# Changing an antibody Fv against the VAMP7A longin domain

The target was the longin domain of vesicle-associated membrane protein 7A from *Dictyostelium discoideum*. The site spanned a helix bearing leucines and basic residues, a neighbouring strand with a tyrosine, and a pair of glutamates.

Target sequence: ILYACVSYKGVCLVEHKIANGNFIDLARRLITKIPPTSKKIYTSENHNFHYISENDLAFLCLCHEKLGVQIPSEFLSDIRQQFIRSYGQSFSQNSPTATYDPFIRVL

Starting Fv: VH: QVQLVQSGAEVKKPGSSVKVSCKASGGSIEDYGIHWVRQAPGQGLEWIGRIIPYNGKTNYNQKFKGRATITADKSTSTAYMELSSLRSEDTAVYYCARQDIERPGFLDYWGQGTLVTVSS VL: QIQLTQSPSSLSASVGDRVTITCSASSSAFFSYWYQQKPGKAPKAWIYYDDILASGVPSRFSGSGSGTDYTLTISSLQPEDFATYYCQQEENLLFTFGGGTKVEIK

Backbone model:
């Protein structure tokens, strides 16, 4: 997993990256375009962008294509479950800076 | 700056094949995807396919599967598109275009185009 | 594979006019790309990732995208802007162009 984020209504709440690069910057742009409810894998060159969303809460990860589909899918399901357990209905796009930073360890 | 220089216009008979070349001058093609796009007279742009010369990976528009073959020669920085079983509907200007593989989706430079005319 | 519908197919406008061209995808797609083509010339890269201007493109051009709808806007049309504009999208390594919008002098 090269990059992961949690977003709400197109605003990144928390993110984690292993490296810098053009694909990570593209992943950040993609966050603003995720539908309120969706599940999709977007393949571009040698990278896969995996995302799931429900009720405008979205989970995205960027992976090299060699990682396949199963590991990223399980990762997104797991971080979604953990995020909802940690924050429930008490999250918003206007939360104070660093409110969700404790979740970085999960990403 | 990289320039994409294409081979000259061709006149072909139905049922034959054509092979158009696209040479990158002033640089290498290894860091780029090379795409082929055609435009029939008075019509819009239609994507045919692409190749990544570094690893030979190709992707094709389903409409051209089985008729189009895209290849590259890294030593000469040249890509090729061959279209077989030509019909009058294949009369078009054929463009090559390049894409930085680190900027997916974007065709940043285009060749001058090659007119292929298919007539009986 | 995504279908792209550009609207209008042509328009006539005067120098100084604000011009908006739309591109609608058949399904939710992510990024749009735009190309300018003048008669007898190859297309030129114009806008990428919805709203980033290619090198040398005047600031009167802008792009946007939301859901399946994407736009190219010229805030104040200039004589050199009369051309055909194509939208393009890519999904899963497959590329699609819109039908084009011809911008003509009124």
């Amino acid at each position: 997993i090269l990059y992961a984020c949690v977003s709400y209504k197109g605003v990144c709440l928390v993110e984690h990256k292993i490296a810098n690069g053009n694909f990570i910057d593209l992943a950040r742009r993609l966050i603003t375009k995720i539908p309120p409810t969706s599940k999709k894998i977007y393949t571009s060159e040698n990278h896969n962008f995996h995302y799931i969303s429900e009720n405008d809460l979205a989970f995205l990860c960027l992976c090299h294509e060699k990682l396949g589909v199963q590991i990223p899918s399980e990762f997104l399901s797991d971080i979604r479950q953990q995020f909802i357990r940690s924050y429930g209905q008490s999250f918003s796009q206007n939360s104070p800076t660093a409110t969700y930073d404790p979740f970085i360890r999960v990403l | 700056q990289v320039q994409l220089v294409q081979s000259g216009a061709e006149v072909k008979k139905p049922g034959s094949s054509v092979k158009v070349s696209c040479k990158a001058s002033g640089g290498s093609i290894e860091d780029y995807g090379i795409h082929w796009v055609r435009q029939a007279p008075g019509q819009g742009l239609e994507w045919i396919g692409r190749i990544i010369p570094y690893n030979g990976k190709t992707n094709y528009n389903q409409k051209f599967k089985g008729r189009a073959t895209i290849t590259a020669d890294k030593s000469t920085s040249t890509a090729y598109m061959e279209l077989s079983s030509l019909r009058s509907e294949d009369t078009a200007v054929y463009y090559c275009a390049r894409q930085d593989i680190e900027r997916p989706g974007f065709l940043d430079y285009w060749g001058q185009g090659t007119l292929v005319t298919v007539s009986s | 594979q995504i279908q792209l519908t550009q609207s209008p197919s042509s328009l006539s406008a005067s120098v100084g006019d604000r011009v908006t061209i739309t591109c609608s995808a058949s399904s939710s797609a992510f990024f749009s790309y735009w190309y300018q083509q003048k008669p007898g010339k190859a297309p030129k890269a114009w806008i990428y990732y919805d709203d980033i201007l290619a090198s040398g493109v005047p600031s009167r051009f802008s792009g946007s995208g939301s859901g399946t709808d994407y736009t190219l806007t010229i805030s104040s049309l200039q004589p050199e802007d009369f051309a055909t504009y194509y939208c393009q999208q890519e999904e899963n390594l497959l590329f699609t162009f819109g039908g084009g919008t011809k911008v003509e002098i009124k």

All structures and binding outcomes here were computed, not measured. Binder residues carry H: or L: for the heavy or light chain, and target residues have no prefix. Numbering is sequential along each chain.

In the starting model, L:F30, L:F31 and L:Y49 lay against the helix, while L:D50, L:D51 and L:E91 paired with K33, R29 and K40, respectively. H:R50 formed a salt bridge with E45, and H:K57 with E65. Each round began from the best design so far, the parent sequence.

## Round 1: L:F30->D

The predicted binding verdict on L:F30->D was much worse. The CDR-L1 phenylalanine had rested against L30 and Y42, with a backbone hydrogen bond to K33. The variant could not be placed reliably, perhaps because these surroundings did not compensate for burying a charge.

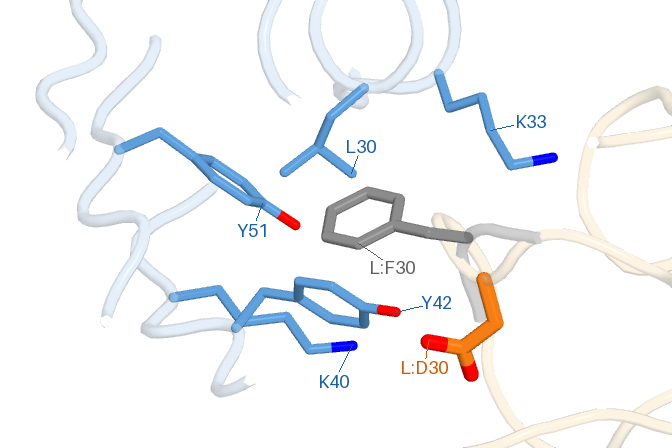
L:F30->D near L30, K33 and Y42, with the old side chain gray, the new one orange and target residues blue. In every panel, a dashed line is a polar contact in that particular model; the text goes by what most predictions agree on, which may be fewer bonds.

## Round 2: L:L93->R

With L:L93->R, affinity was predicted to increase. The CDR-L3 leucine had leaned on S44 and E45, whereas arginine hydrogen-bonded to the E45 backbone and formed a salt bridge with E65. Those polar contacts plausibly outweighed the loss of a hydrogen bond from L:N92 to the T43 backbone. This became the parent sequence.

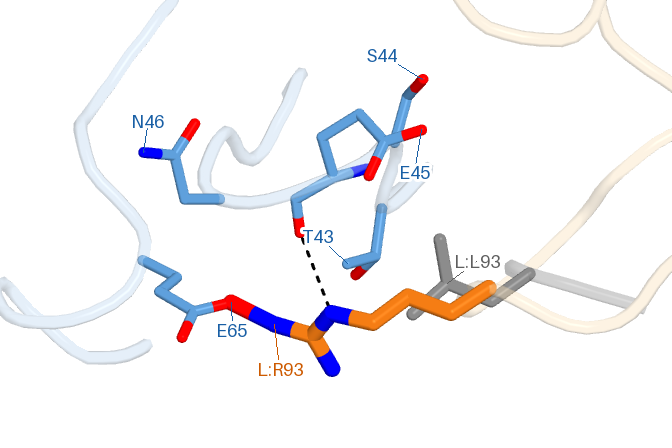
L:L93->R beside S44, E45 and E65.

## Round 3: L:F30->D

One would have expected the L:F30->D variant to bind far more weakly than the new parent sequence. The ring had contacted F49 as well as L30 and Y42, and its replacement left no dependable binding mode. Arginine at L:93 evidently did not make the aspartate acceptable.

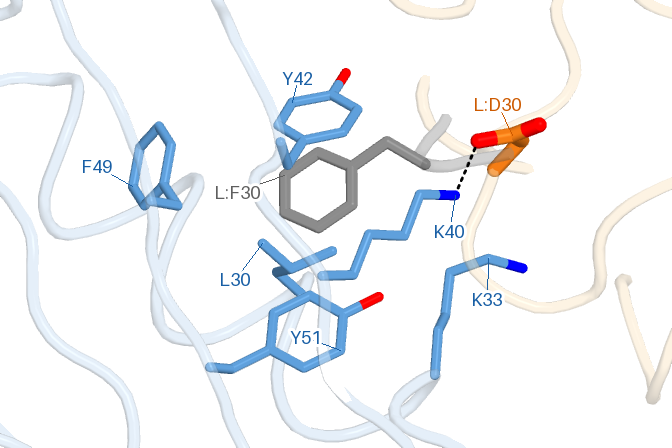
L:F30->D among L30, Y42 and F49.

## Round 4: H:I101->L + L:F30->D

For H:I101->L + L:F30->D, expected binding was much weaker than the parent sequence's. H:I101, in CDR-H3, had made no persistent target contact, and the variant's placement was uncertain. Losing the L:F30 ring could account for the drop, so little was learned about the leucine.

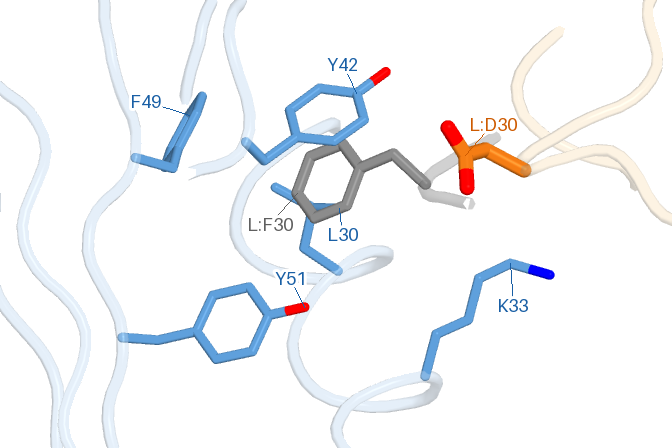
L:F30->D with L30, K33, Y42 and F49.

## Round 5: L:F31->Y + L:I52->V + L:E90->I

The computed verdict on L:F31->Y + L:I52->V + L:E90->I was a large loss of binding. L:F31 had covered L26, R29 and K33, L:I52 had met R29, and L:E90 had only grazed T43 and S44. No convincing complex emerged, so the added hydroxyl, shorter side chain and lost charge could not be judged separately.

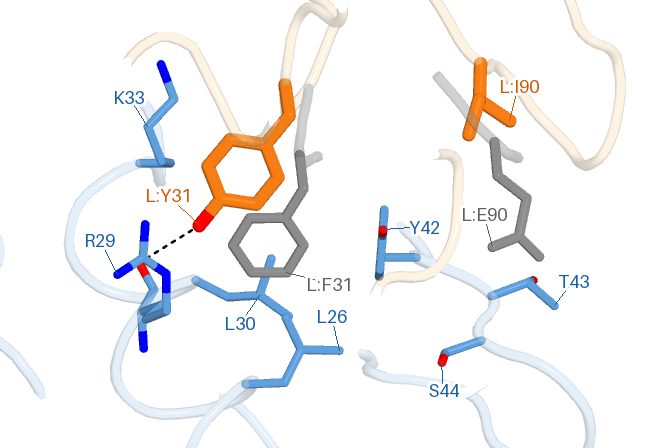
L:F31->Y + L:E90->I with L26, R29, K33, T43 and S44.

## Round 6: L:S28->T + L:N92->W

With L:S28->T + L:N92->W, affinity was predicted to fall sharply. Both original residues had used their backbones for hydrogen bonds, L:S28 to K40 and L:N92 to the T43 main chain. Bulkier side chains may have hindered that close approach to the strand, though the model was too uncertain to show it.

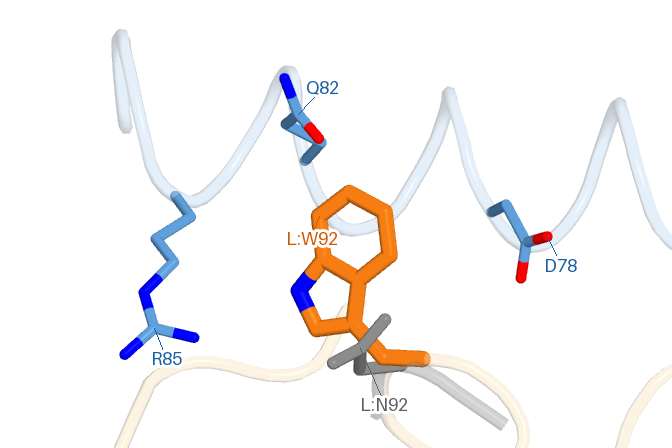
L:N92->W near D78, Q82 and R85, with the old binder laid onto the new pose.

## Round 7: L:E91->Y

One would have expected L:E91->Y to bind more weakly than the parent sequence. It traded a salt bridge with K40 for packing against Y42. L:Y49 gained a backbone hydrogen bond to R29, but H:K57 lost E65, H:P104 lost L26 and L:F30 lost L30. The aromatic contact apparently did not repay the missing charge pair and wider rearrangement.

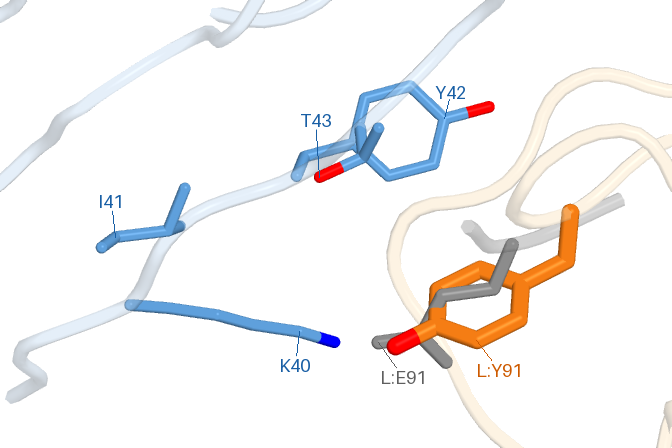
L:E91->Y beside K40 and Y42.

## Round 8: L:F30->D + L:E90->D + L:R93->N

For L:F30->D + L:E90->D + L:R93->N, expected binding was slightly stronger than the parent sequence's, and all three changes were carried forward. L:D30 gave up F49 but kept L30, Y42 and the backbone bond to K33, adding a salt bridge with K40 and a hydrogen bond to Y51. L:D90 lay against Y42 and hydrogen-bonded to it, where glutamate had merely brushed the strand, and L:F31 also reached Y42.

L:N93 retained the E45 backbone bond and met S44, but the arginine's bridge to E65 was gone, as was that between H:R50 and E45. Since aspartate at L:30 had fared badly alone, its polar contacts probably depended on one or both CDR-L3 changes.

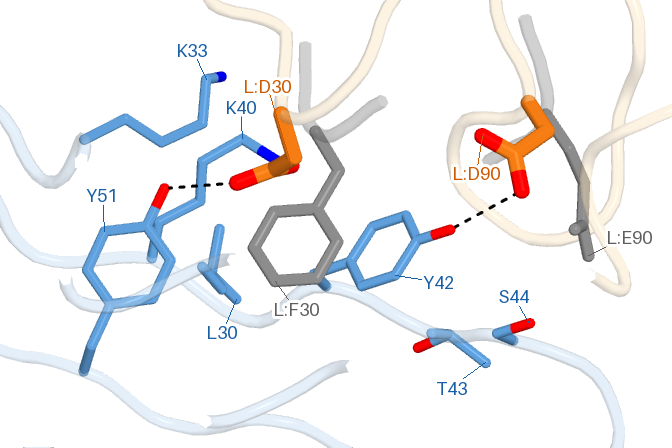
L:F30->D + L:E90->D with L30, K40, Y42 and Y51.

## Round 9: L:S28->Y + L:E91->I + L:N92->Y

The predicted verdict on L:S28->Y + L:E91->I + L:N92->Y was much poorer binding. Isoleucine could not reproduce the L:E91 bridge to K40, and tyrosines replaced small residues that had skimmed the strand. Either lost charge or added bulk might explain why the Fv found no well-defined position.

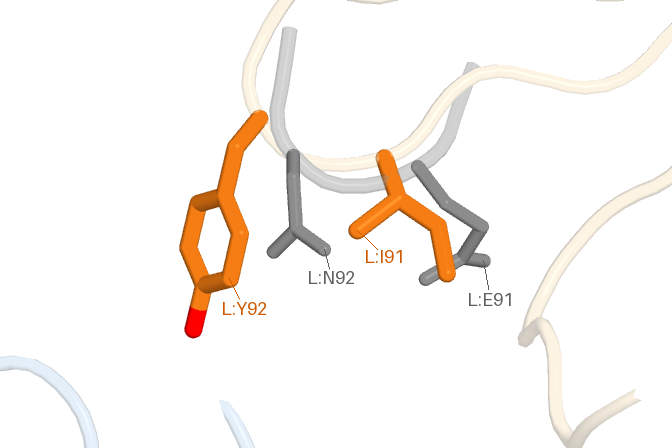
L:E91->I + L:N92->Y, with the old binder laid onto the new pose and no target residue close enough to draw.

## Round 10: H:G33->S + L:N92->D

With H:G33->S + L:N92->D, affinity was expected to drop steeply. The CDR-H1 glycine had no stable target contact, and L:N92 had only glancing ones with I41 and T43. The variant's pose was unreliable, and these contacts did not explain so large an effect.

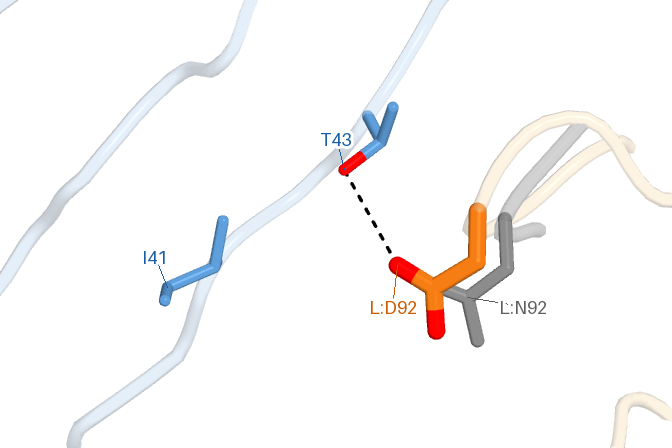
L:N92->D beside I41 and T43.

## Round 11: H:E102->Y + L:D50->E

One would have expected H:E102->Y + L:D50->E to bind far more weakly than the parent sequence. H:E102 had just reached N22, while L:D50 had paired with K33. No trustworthy pose resulted. The longer acid may have fitted K33 poorly, or tyrosine may have disturbed CDR-H3.

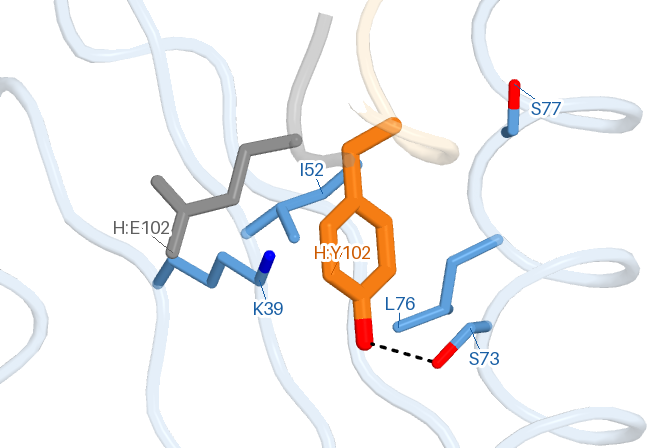
H:E102->Y near target residues K39, I52 and L76, with the old binder laid onto the new pose.

## Round 12: H:I101->L

For H:I101->L, expected binding was much weaker than the parent sequence's. The isoleucine's backbone had hydrogen-bonded to N22, and the leucine variant could not be confidently positioned. Moving a side-chain branch can alter a loop's preferred shape, but the contacts offered no clear cause.

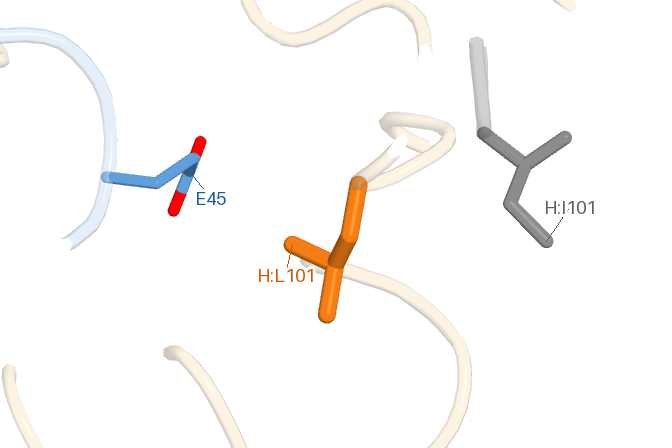
H:I101->L with E45.

## Round 13: H:I52->L + H:I101->L

The computed verdict on H:I52->L + H:I101->L was improved binding, and both changes entered the parent sequence. H:L52, in CDR-H2, lost the isoleucine's faint contact with E45, while H:L101 kept the backbone bond to N22. L:S28 gained a backbone bond to K40 and L:N93 settled against E45, although L:F31 and L:Y70 lost contacts with K33.

Comparison with round 12 showed that H:I52->L made the difference when H:L101 was present, though it was never tried alone. With no new direct contact, an effect on loop arrangement seemed likeliest.

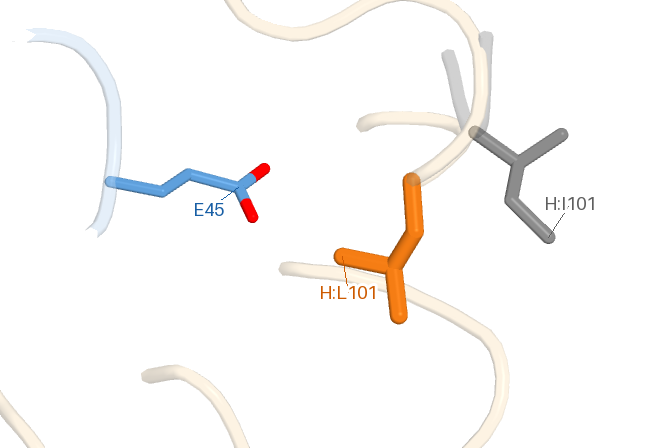
H:I101->L shown with E45.

## Round 14: L:D30->F

With the reversion L:D30->F, affinity was predicted to decrease greatly. Phenylalanine kept only the backbone bond to K33, losing the polar links to K40 and Y51 and the packing with L30 and Y42. New heavy-chain contacts with N46 and E45 did not compensate. The interface had apparently come to suit aspartate, reversing the earlier preference.

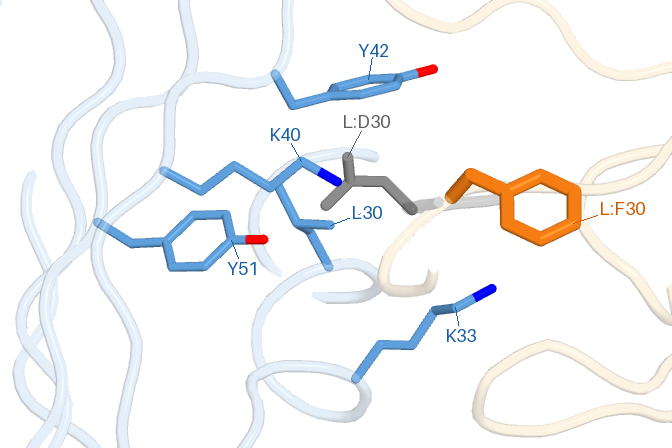
L:D30->F among L30, K33, K40, Y42 and Y51.

## Round 15: H:G33->S

One would have expected H:G33->S to bind far more weakly than the parent sequence. Glycine had no lasting target contact, and serine yielded no credible complex. Contacts did not explain this, but the position may have lacked room for a side chain.

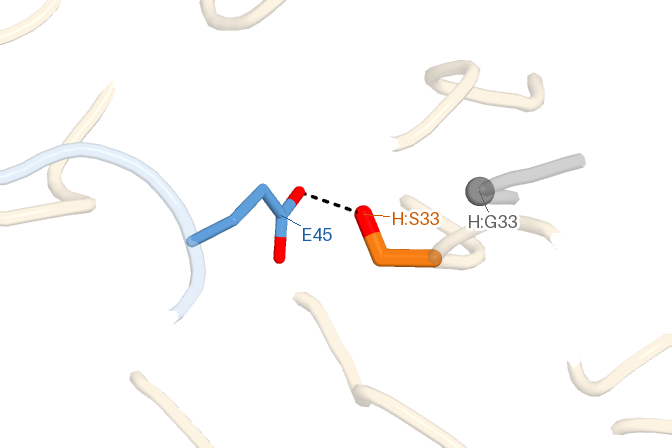
H:G33->S with E45.

## Round 16: L:S28->Y + L:F31->M + L:D90->Y

For L:S28->Y + L:F31->M + L:D90->Y, expected binding was far below the parent sequence's. L:S28 had bonded to K40 through its backbone, L:F31 had spanned L26, R29, L30 and Y42, and L:D90 had hydrogen-bonded to Y42. The new geometry was uncertain, but replacing several closely fitted residues plausibly spoiled the fit between helix and strand.

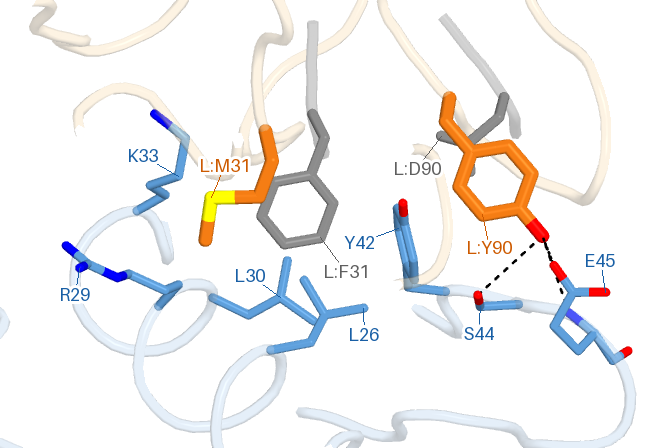
L:F31->M + L:D90->Y with L26, R29, L30 and Y42.

## Round 17: H:I29->L + H:Q99->A

The predicted binding verdict on H:I29->L + H:Q99->A was roughly steady, and the parent sequence stayed. Neither residue at H:29 engaged the target. Alanine removed the H:Q99 hydrogen bond to E45, and H:L101 lost its bond to N22, while H:Y54 and H:N55 gained bonds to N46. The glutamine's contribution seemed small or replaceable.

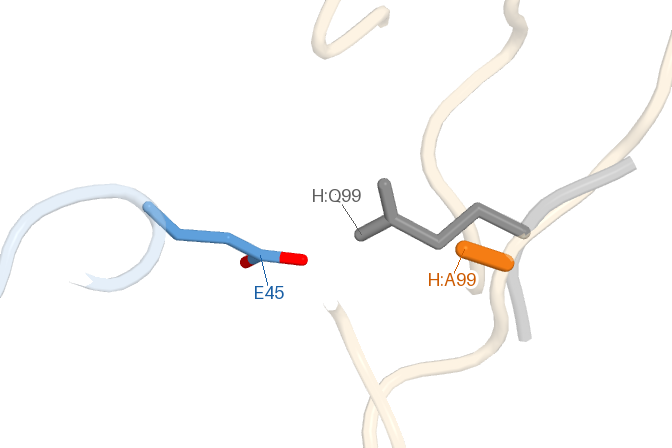
H:Q99->A beside E45.

## Round 18: L:A29->I + L:D90->N + L:N92->D

With L:A29->I + L:D90->N + L:N92->D, affinity was expected to decrease. L:I29 lost alanine's light touch on K40, and L:N90 kept the hydrogen bond to Y42 without the packing. L:D92 gained a main-chain bond with T43 and the heavy chain bonded to N46, but L:S28 lost its bond to K40 and L:I52 left R29. A looser light-chain fit may have been responsible.

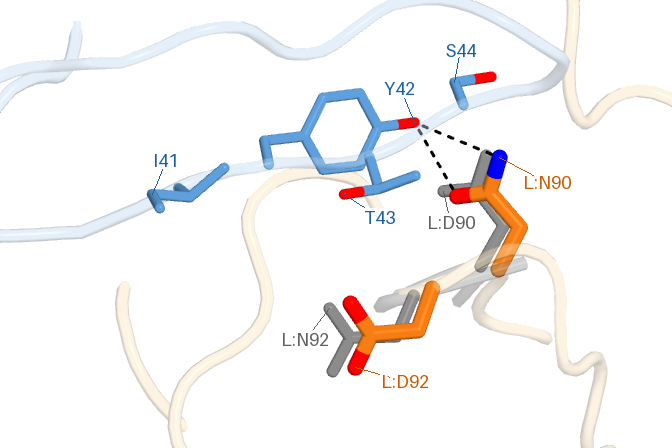
L:D90->N + L:N92->D along I41, Y42, T43 and S44.

## Round 19: H:Y54->H + L:D30->W + L:I52->Q

One would have expected H:Y54->H + L:D30->W + L:I52->Q to bind more weakly than the parent sequence. Tryptophan lay against L30, Y42 and F49 but gave up the polar links to K40 and Y51. L:Q52 still met R29, and H:H54 made no consistent contact. H:R50 regained its bridge to E45 as H:K57 lost E65. Losing the aspartate was a plausible cause, though not an isolated one.

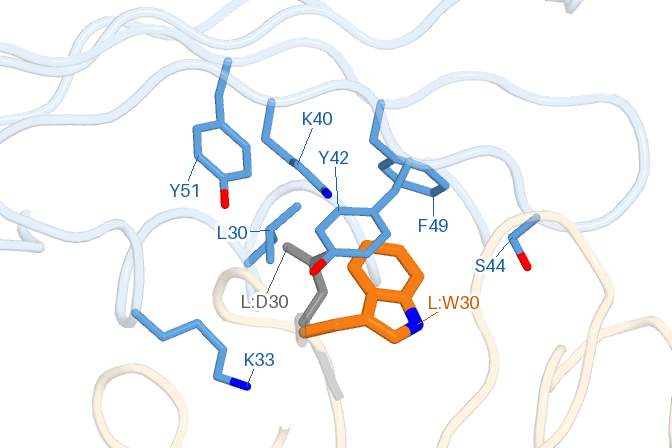
L:D30->W among L30, K40, Y42, F49 and Y51.

## The resulting design and the target's preferences

The best design came from round 13 and differed from the start by H:I52->L + H:I101->L + L:F30->D + L:E90->D + L:L93->N. It was predicted to bind far better than the starting Fv, with moderate confidence in the modelled interface.

Final Fv: VH: QVQLVQSGAEVKKPGSSVKVSCKASGGSIEDYGIHWVRQAPGQGLEWIGRILPYNGKTNYNQKFKGRATITADKSTSTAYMELSSLRSEDTAVYYCARQDLERPGFLDYWGQGTLVTVSS VL: QIQLTQSPSSLSASVGDRVTITCSASSSADFSYWYQQKPGKAPKAWIYYDDILASGVPSRFSGSGSGTDYTLTISSLQPEDFATYYCQQDENNLFTFGGGTKVEIK

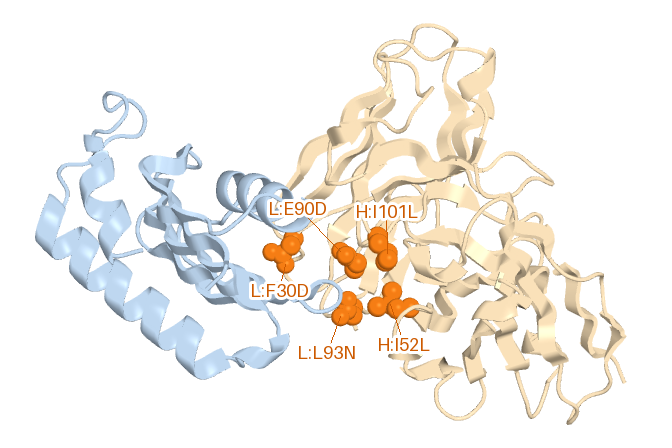
The whole final complex, with the target pale blue, the binder pale orange and side chains that differ from the start as orange spheres.

The predictions favored a light chain that met the target's basic residues with acids: L:D30 and L:E91 at K40, L:D50 at K33, and L:D51 at R29. The aromatic L:F31 and L:Y49 covered the helix around L26 and R29, while L:D90 engaged Y42. Aspartate at L:30 was favored only in designs that also had L:D90 and L:N93. At L:93, the preferred side chains could donate a hydrogen bond to the E45 backbone.

On the heavy chain, the favored design paired a basic H:K57 with E65, kept glycine at H:33, and accepted leucine at H:101 only alongside leucine at H:52. H:Q99 appeared dispensable.

The predictions argued against removing the charge at L:91 and, less certainly because those changes came in combinations, against adding bulk at L:28, L:90 or L:92. They also favored keeping coupled changes together, since a residue that fared badly alone could belong in the best design.